Engineer: The target is a bacterial DUF1064 domain-containing protein.

Target sequence: MTARHKFSAVRSQRGGQKFDSKLEAAYFDHLTGLMKAGEVVGFLRQVPFHLPGSVRYVCDFLVFWADGSCTFDDPKGMETAVYRAKMRQLQVLYPWAVVRSLTFKRKTWVAEIATTGGQDA

Starting minibinder: MTEKEIKEKEVKNFLKIIMRVVENNKGKPPPKDFDLEEFLEEVEEVLEIMMDYAGISKEQLDEYVEELKNE

In silico complex, binder last:
Amino acid sequence: MTARHKFSAVRSQRGGQKFDSKLEAAYFDHLTGLMKAGEVVGFLRQVPFHLPGSVRYVCDFLVFWADGSCTFDDPKGMETAVYRAKMRQLQVLYPWAVVRSLTFKRKTWVAEIATTGGQDA
Amino acid sequence: MTEKEIKEKEVKNFLKIIMRVVENNKGKPPPKDFDLEEFLEEVEEVLEIMMDYAGISKEQLDEYVEELKNE
Repeated sequence: MTARHKFSAVRSQRGGQKFDSKLEAAYFDHLTGLMKAGEVVGFLRQVPFHLPGSVRYVCDFLVFWADGSCTFDDPKGMETAVYRAKMRQLQVLYPWAVVRSLTFKRKTWVAEIATTGGQDA
Repeated sequence: MTEKEIKEKEVKNFLKIIMRVVENNKGKPPPKDFDLEEFLEEVEEVLEIMMDYAGISKEQLDEYVEELKNE
């Protein structure tokens, strides 16, 4: 039970200036509630990926679910052409990393898989 | 497959994912605001929870880590 405040302290120690910190903080609280409910075993924050051309992508959360699956959850939700290009590169280089884009609508988190390339049909 | 075998597989999958993330970033400059030591401390905390849930000893964990390093 002592590990709970470490996640909060890590967030605080990172200096407080975060793009979309309200949405990230809300998802952090959501995941904490899911841990209490036994649906999430644990999660990690700010998981980095190196992509070709010295491009970097940092995923806000890596979540380990009680069913043994994991997801890379990014609560920003906005998909630009640059973001989609990063997701296609990530899908090719790291197919084991399932990235989900998360938005919050009317008290509900809505997840969409970002690494499918979006338009692969 | 037994419940114990399922939980052991979950621990191994956790290790595989973590090792892949570490390997991807090994020997490269960290992203802004990333602290590898803090990340590994968080990994240890989650791993402890998973090991306790699965009934996995530290000795068994060391065996899994060695097995994965040789893949």

Analyst: All structures and outcomes here are computed predictions rather than measurements, so real binding may differ.

Engineer: What do the binder edits E10->K, K28->Q and E42->Y do?

Analyst: They are predicted to weaken binding, so the starting design remains the reference, our best so far. On helix 1, K10 adds a hydrogen bond to the backbone of target A66, while Q28 in the loop stays against target H50. On helix 2, Y42 lies against target Q13, F43 and L44, where glutamate made little contact. These gains don't explain the decline.

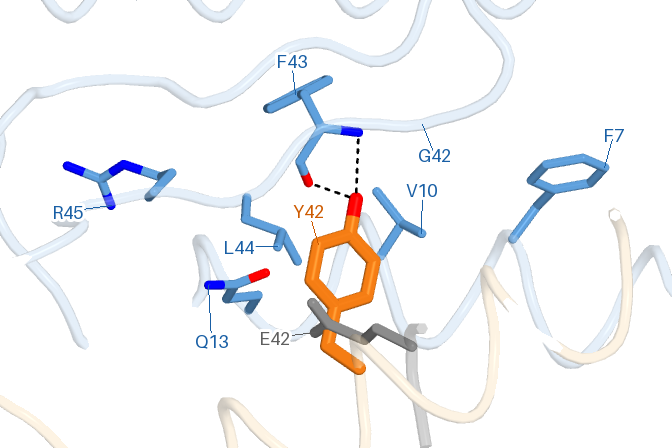
E42->Y near target Q13, F43 and L44, with the old side chain gray, the new one orange and target residues blue. Only one of the repeated predictions is pictured each time, with dashes for its possible hydrogen bonds; the description keeps to bonds found in a majority of the models.

Engineer: What about N25->Y with E42->D?

Analyst: That mutant scores below the reference. Tyrosine still meets target P48 but loses asparagine's hydrogen bond to its backbone, a plausible cost. D42 only grazes target L44, and the binder shifts.

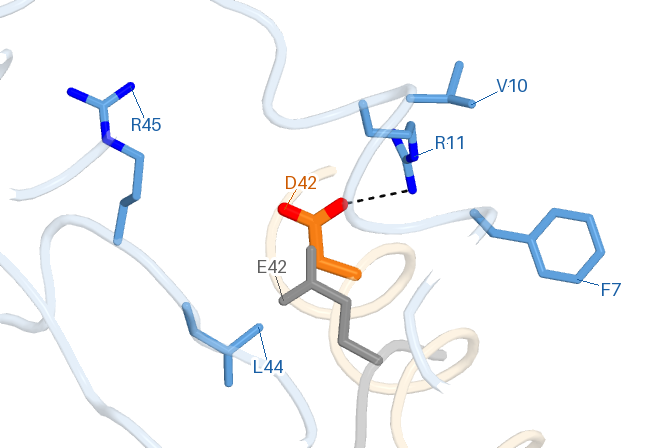
E42->D near target V10, L44 and R45.

Engineer: And P29->K, D33->S and V46->A?

Analyst: They are predicted to impair binding severely, with no reliable placement of the binder. In the reference, P29's backbone bonds to target R56, D33 has no stable partner, and V46 covers target G42 and L44. Alanine may leave that patch underfilled.

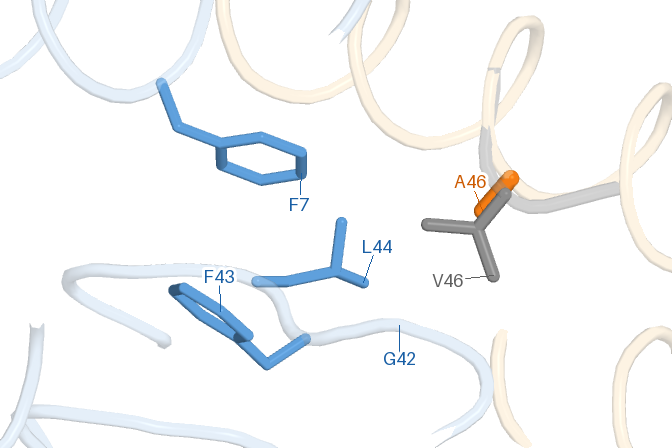
V46->A overlaid on the reference pose, near target G42 and L44.

Engineer: How do R20->Y, P29->E and E45->K fare?

Analyst: The mutant is inferior by the score. Y20 still meets target W96, and E29 keeps the backbone bond to target R56. K45 loses faint contact with target K6 and F7, perhaps through charge repulsion, and the binder moves, taking its V21 off target W96.

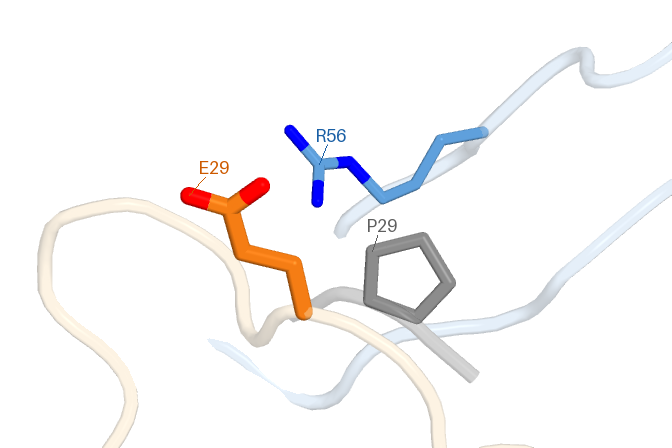
P29->E beside target R56.

Engineer: Take I17->Y, N25->A and V46->I.

Analyst: These are predicted to be strongly deleterious, leaving the pose uncertain. I17 originally sits against target C70 and W96, and V46 against target G42 and L44. Alanine cannot reproduce N25's side-chain bond to target P48, but any of the edits could be responsible.

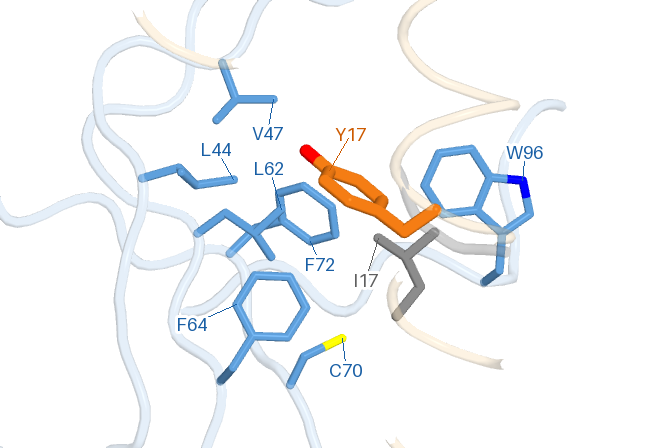
I17->Y overlaid on the reference pose, among target F64, C70, F72 and W96.

Engineer: What happens with D33->L, F34->Y and E38->Q?

Analyst: The mutant scores far below the reference and has no dependable pose. D33 and E38 hardly engage the target, whereas the loop's F34 rests on target P48. An added hydroxyl may suit that nonpolar contact poorly, though it isn't tested alone.

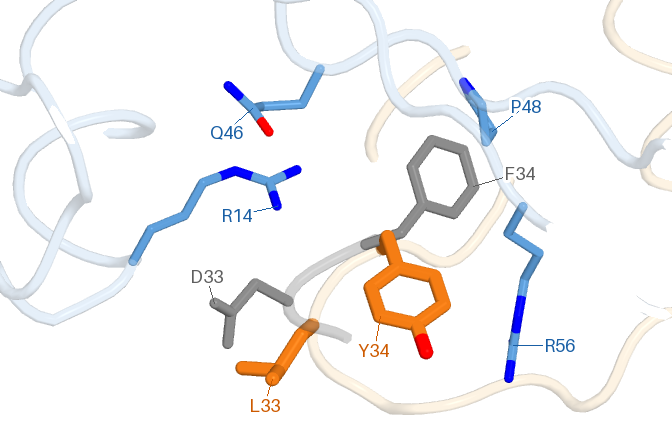
F34->Y and D33->L overlaid on the reference pose, near target Q46, P48 and R56.

Engineer: And E10->R with R20->K?

Analyst: The pair is predicted to improve binding, and both edits enter the reference. Where glutamate simply touched target G68, R10 also reaches target A66 and hydrogen-bonds to its backbone. Arginine can donate to a carbonyl, as glutamate cannot, which may help. K20 keeps the contact with target W96, and binder V21 gains target F72.

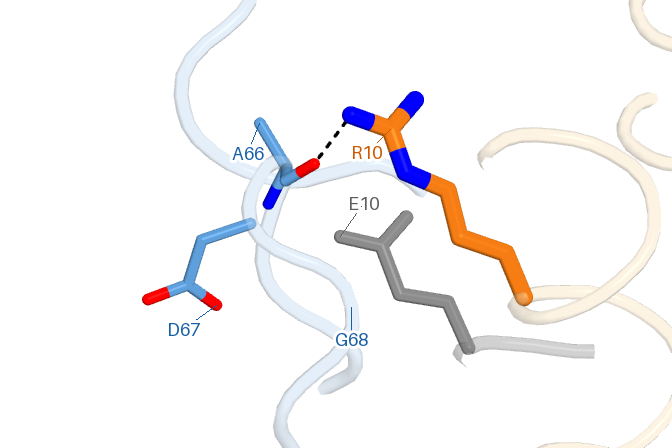
E10->R beside target A66, D67 and G68.

Engineer: What comes of I17->F, P31->D and M50->F?

Analyst: Binding is predicted to weaken greatly. Position 17 leaves target L62, F64 and C70 for V47, F49, F72, Y94 and W96. D31 trades packing on target P48 and V58 for a salt bridge to R56, and position 50 moves from target V41 to F64. The shifted binder loses R10's bond to target A66, so the new contacts may come at the expense of better ones.

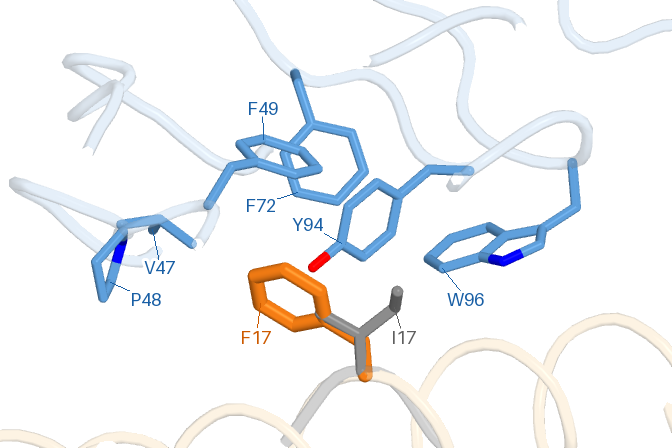
I17->F near target F49, F72, Y94 and W96, with the old binder overlaid on the new pose.

Engineer: How about E42->D, E45->Y and E48->Q?

Analyst: They are predicted to be neutral and aren't kept. The shorter D42 loses the hydrogen bond to target R45's backbone, Y45 leaves target A9, and Q48 gives up a faint touch on target H5. Those contacts appear dispensable.

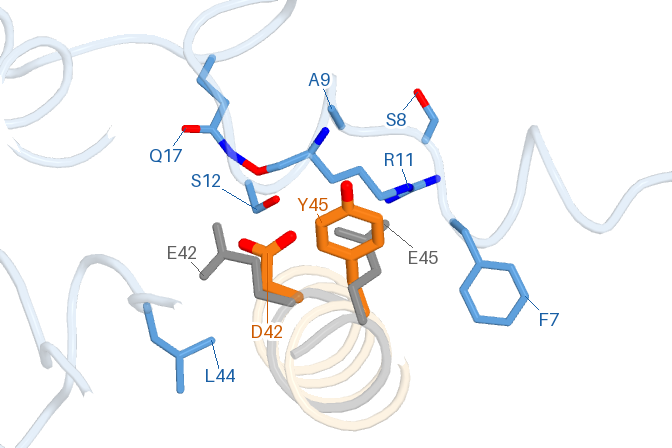
E42->D and E45->Y near target A9, S12 and L44.

Engineer: What does I17->Y do alongside E42->Q?

Analyst: Together they are predicted to impair binding badly, and no trustworthy pose emerges. E42's bond to target R45 has just seemed expendable, so suspicion falls on Y17. Isoleucine sits among target L62, F64 and C70, where burying a hydroxyl could be costly.

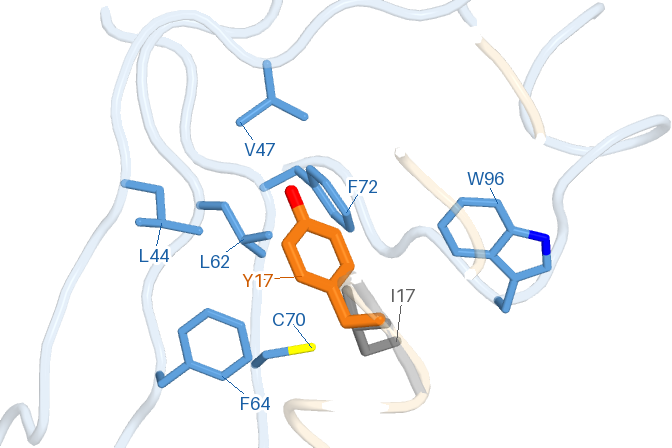
I17->Y overlaid on the reference pose, near target L62, F64 and C70.

Engineer: Consider K28->L, F39->I and E45->F.

Analyst: That mutant is far inferior by the score. L28 stays on target H50, and position 45 moves from target A9 to F7. I39 loses phenylalanine's contact with target L44, perhaps for lack of reach, and binder N24 loses its bond to target H50's backbone.

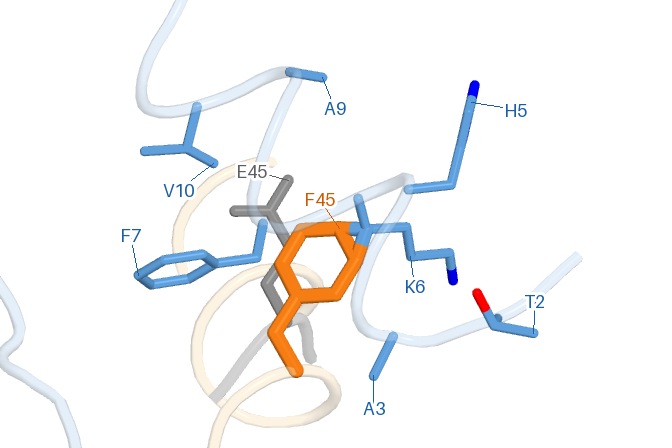
E45->F near target K6, F7 and A9.

Engineer: And I18->R, F39->Y and E42->D?

Analyst: They are predicted to be highly deleterious. Y39 retains target L44 and D42 swaps target R45 for a salt bridge to R11, but the binder shifts and its V21 leaves target F72. I18 lay at the edge of target L44 and L62, and arginine finds no lasting partner, possibly because those surroundings are nonpolar.

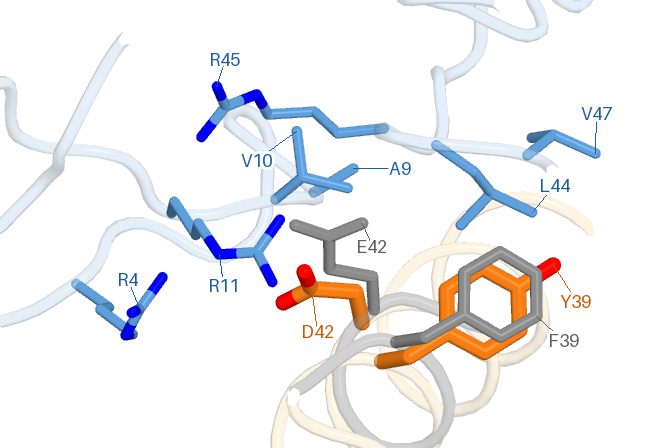
E42->D and F39->Y near target R11, L44 and R45.

Engineer: What about R10->K, K20->P and E42->Q?

Analyst: The mutant scores below the reference. K10 and Q42 preserve the bonds to the backbones of target A66 and R45, and P20 still meets target W96. Proline may distort helix 1, however: the pose changes, and binder M50 leaves target V41.

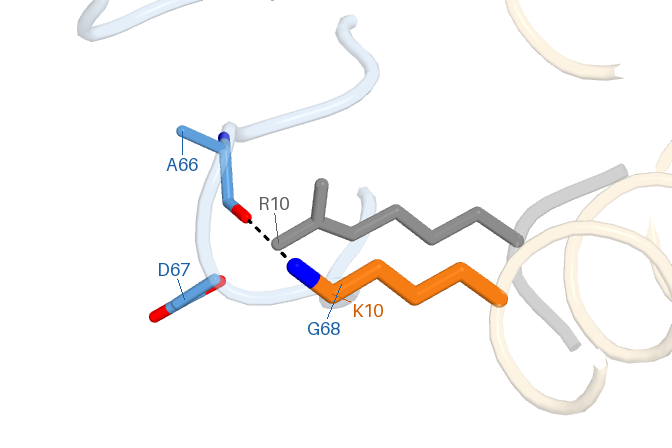
R10->K beside target A66, D67 and G68.

Engineer: How do K28->V, P31->D and E48->N compare?

Analyst: They score about level with the reference, which stays. V28 keeps target H50, while N48 loses a marginal contact with target H5. As the binder shifts, its D31 and D33 form salt bridges to target R56. These may offset losing proline's packing on target P48 and V58 and the bonds to the target backbone at P48 and H50.

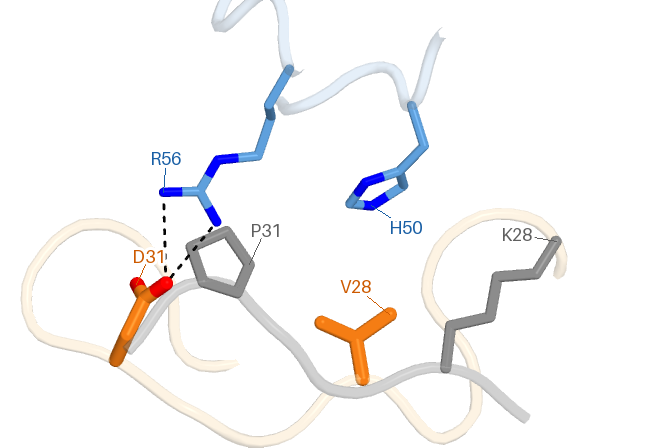
P31->D and K28->V near target H50 and R56, with the old binder overlaid on the new pose.

Engineer: And F39->Y with I49->P?

Analyst: The pair is predicted to weaken binding. Y39 only brushes target L44, where phenylalanine sat against it. Position 49 has no stable contact before or after, but proline could disturb helix 2. Binder N24 also loses its bond to target H50.

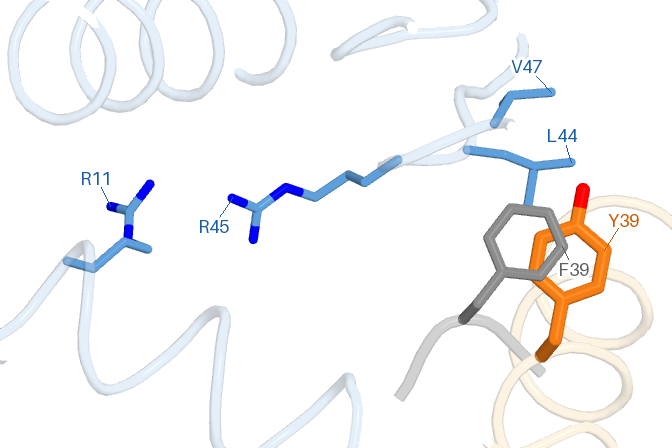
F39->Y near target L44, R45 and V47.

Engineer: What do F14->Y, I17->F and K28->I give?

Analyst: They are predicted to strengthen binding greatly, and this mutant becomes the reference. Y14 keeps target F64, adds V41, G68 and C70, and hydrogen-bonds to the backbone of W65. Position 17 exchanges target L62 and F64 for the aromatic F72 and W96 while retaining C70, and I28 stays on target H50. In the shifted pose, binder N25 gains a bond to target H50, while binder N24 loses its bonds to target H50 and Y94. Fuller packing and a satisfied hydroxyl may explain the gain, but no edit is isolated, and F17 also appeared in a much poorer mutant.

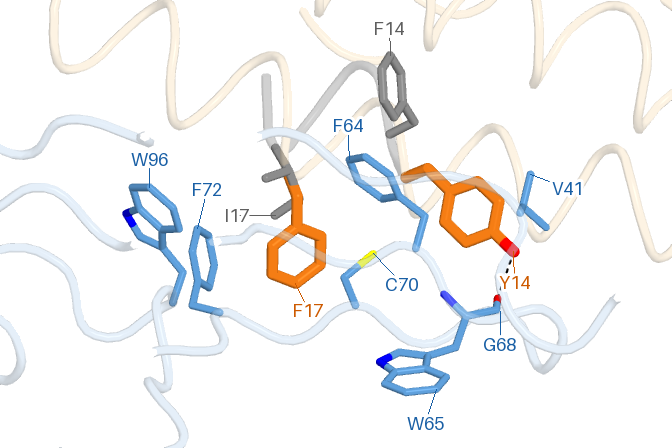
F14->Y and I17->F among target F64, W65, C70, F72 and W96.

Engineer: How about F17->M, E42->Q and D52->H?

Analyst: These are predicted to be neutral, so the reference stands. M17 covers the same target residues as phenylalanine, plus L62, suggesting that a ring is optional. Q42 maintains the bond to target R45, and position 52 remains without a stable partner.

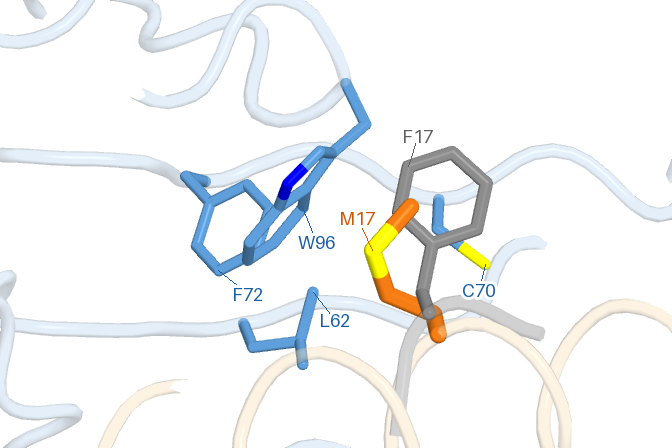
F17->M among target L62, C70, F72 and W96.

Engineer: Take R10->F, I49->Y and Y53->R.

Analyst: The mutant scores far below the reference and can't be placed with confidence. Phenylalanine cannot supply arginine's hydrogen bond to target A66. I49 and Y53 both lean on target V41 in the reference, so added bulk or charge there may also hurt.

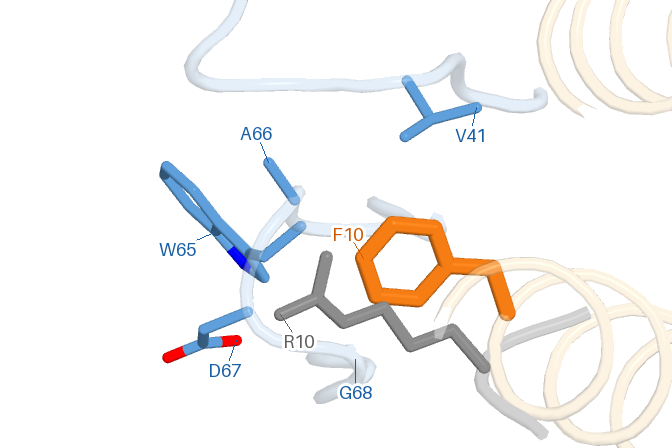
R10->F overlaid on the reference pose, near target A66, D67 and G68.

Engineer: And Y14->F, V21->A and P29->A?

Analyst: They are predicted to impair binding sharply, with the pose unresolved. F14 lacks the hydroxyl for bonding to target W65, and A21 probably leaves a gap where valine met target V47, F72 and W96. P29 only skims target H50, though it may stiffen the loop.

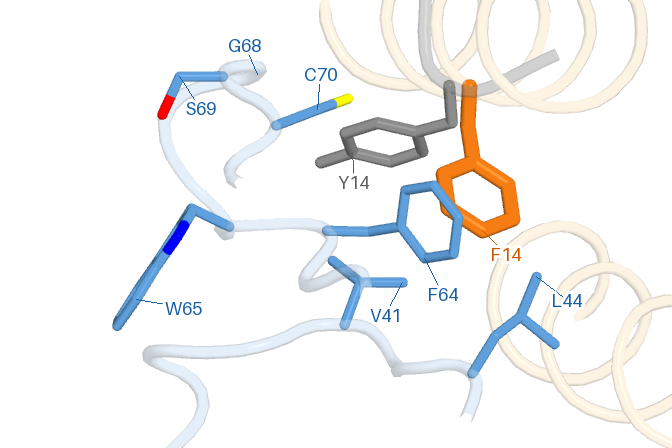
Y14->F overlaid on the reference pose, near target F64, W65 and G68.

Engineer: Which design comes out best overall?

Analyst: The one carrying E10->R, F14->Y, I17->F, R20->K and K28->I. It scores far above the start, with a confidently predicted interface.

Final sequence: MTEKEIKEKRVKNYLKFIMKVVENNKGIPPPKDFDLEEFLEEVEEVLEIMMDYAGISKEQLDEYVEELKNE

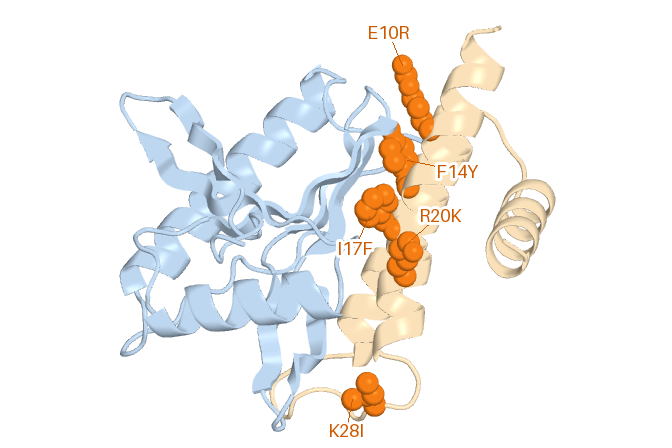
The final complex, with the target pale blue, the binder pale orange and side chains that differ from the start as orange spheres.

Engineer: What does this target want from a binder?

Analyst: The predictions favor a largely nonpolar face on helix 1: tyrosine at 14 against target F64 and the W65 backbone, phenylalanine or methionine at 17, and valine at 21, the latter two positions meeting target F72 and W96. Hydrogen-bond donors flank it, with R10 reaching target A66 and N25 reaching target P48 and H50.

Elsewhere they favor hydrophobic cover, with binder F34 and F39 on target P48, binder V43 and V46 on target L44, and binder I49 and Y53 on target V41. Binder positions 28, 42, 48 and 52 seem more tolerant.

Because the edits come in groups, the cautions are inferences: avoid tyrosine at 17, 34 or 39, proline within the helices, charge at 18, shrinking 21 or 46, and replacing N25. New contacts or salt bridges alone don't ensure better predicted binding.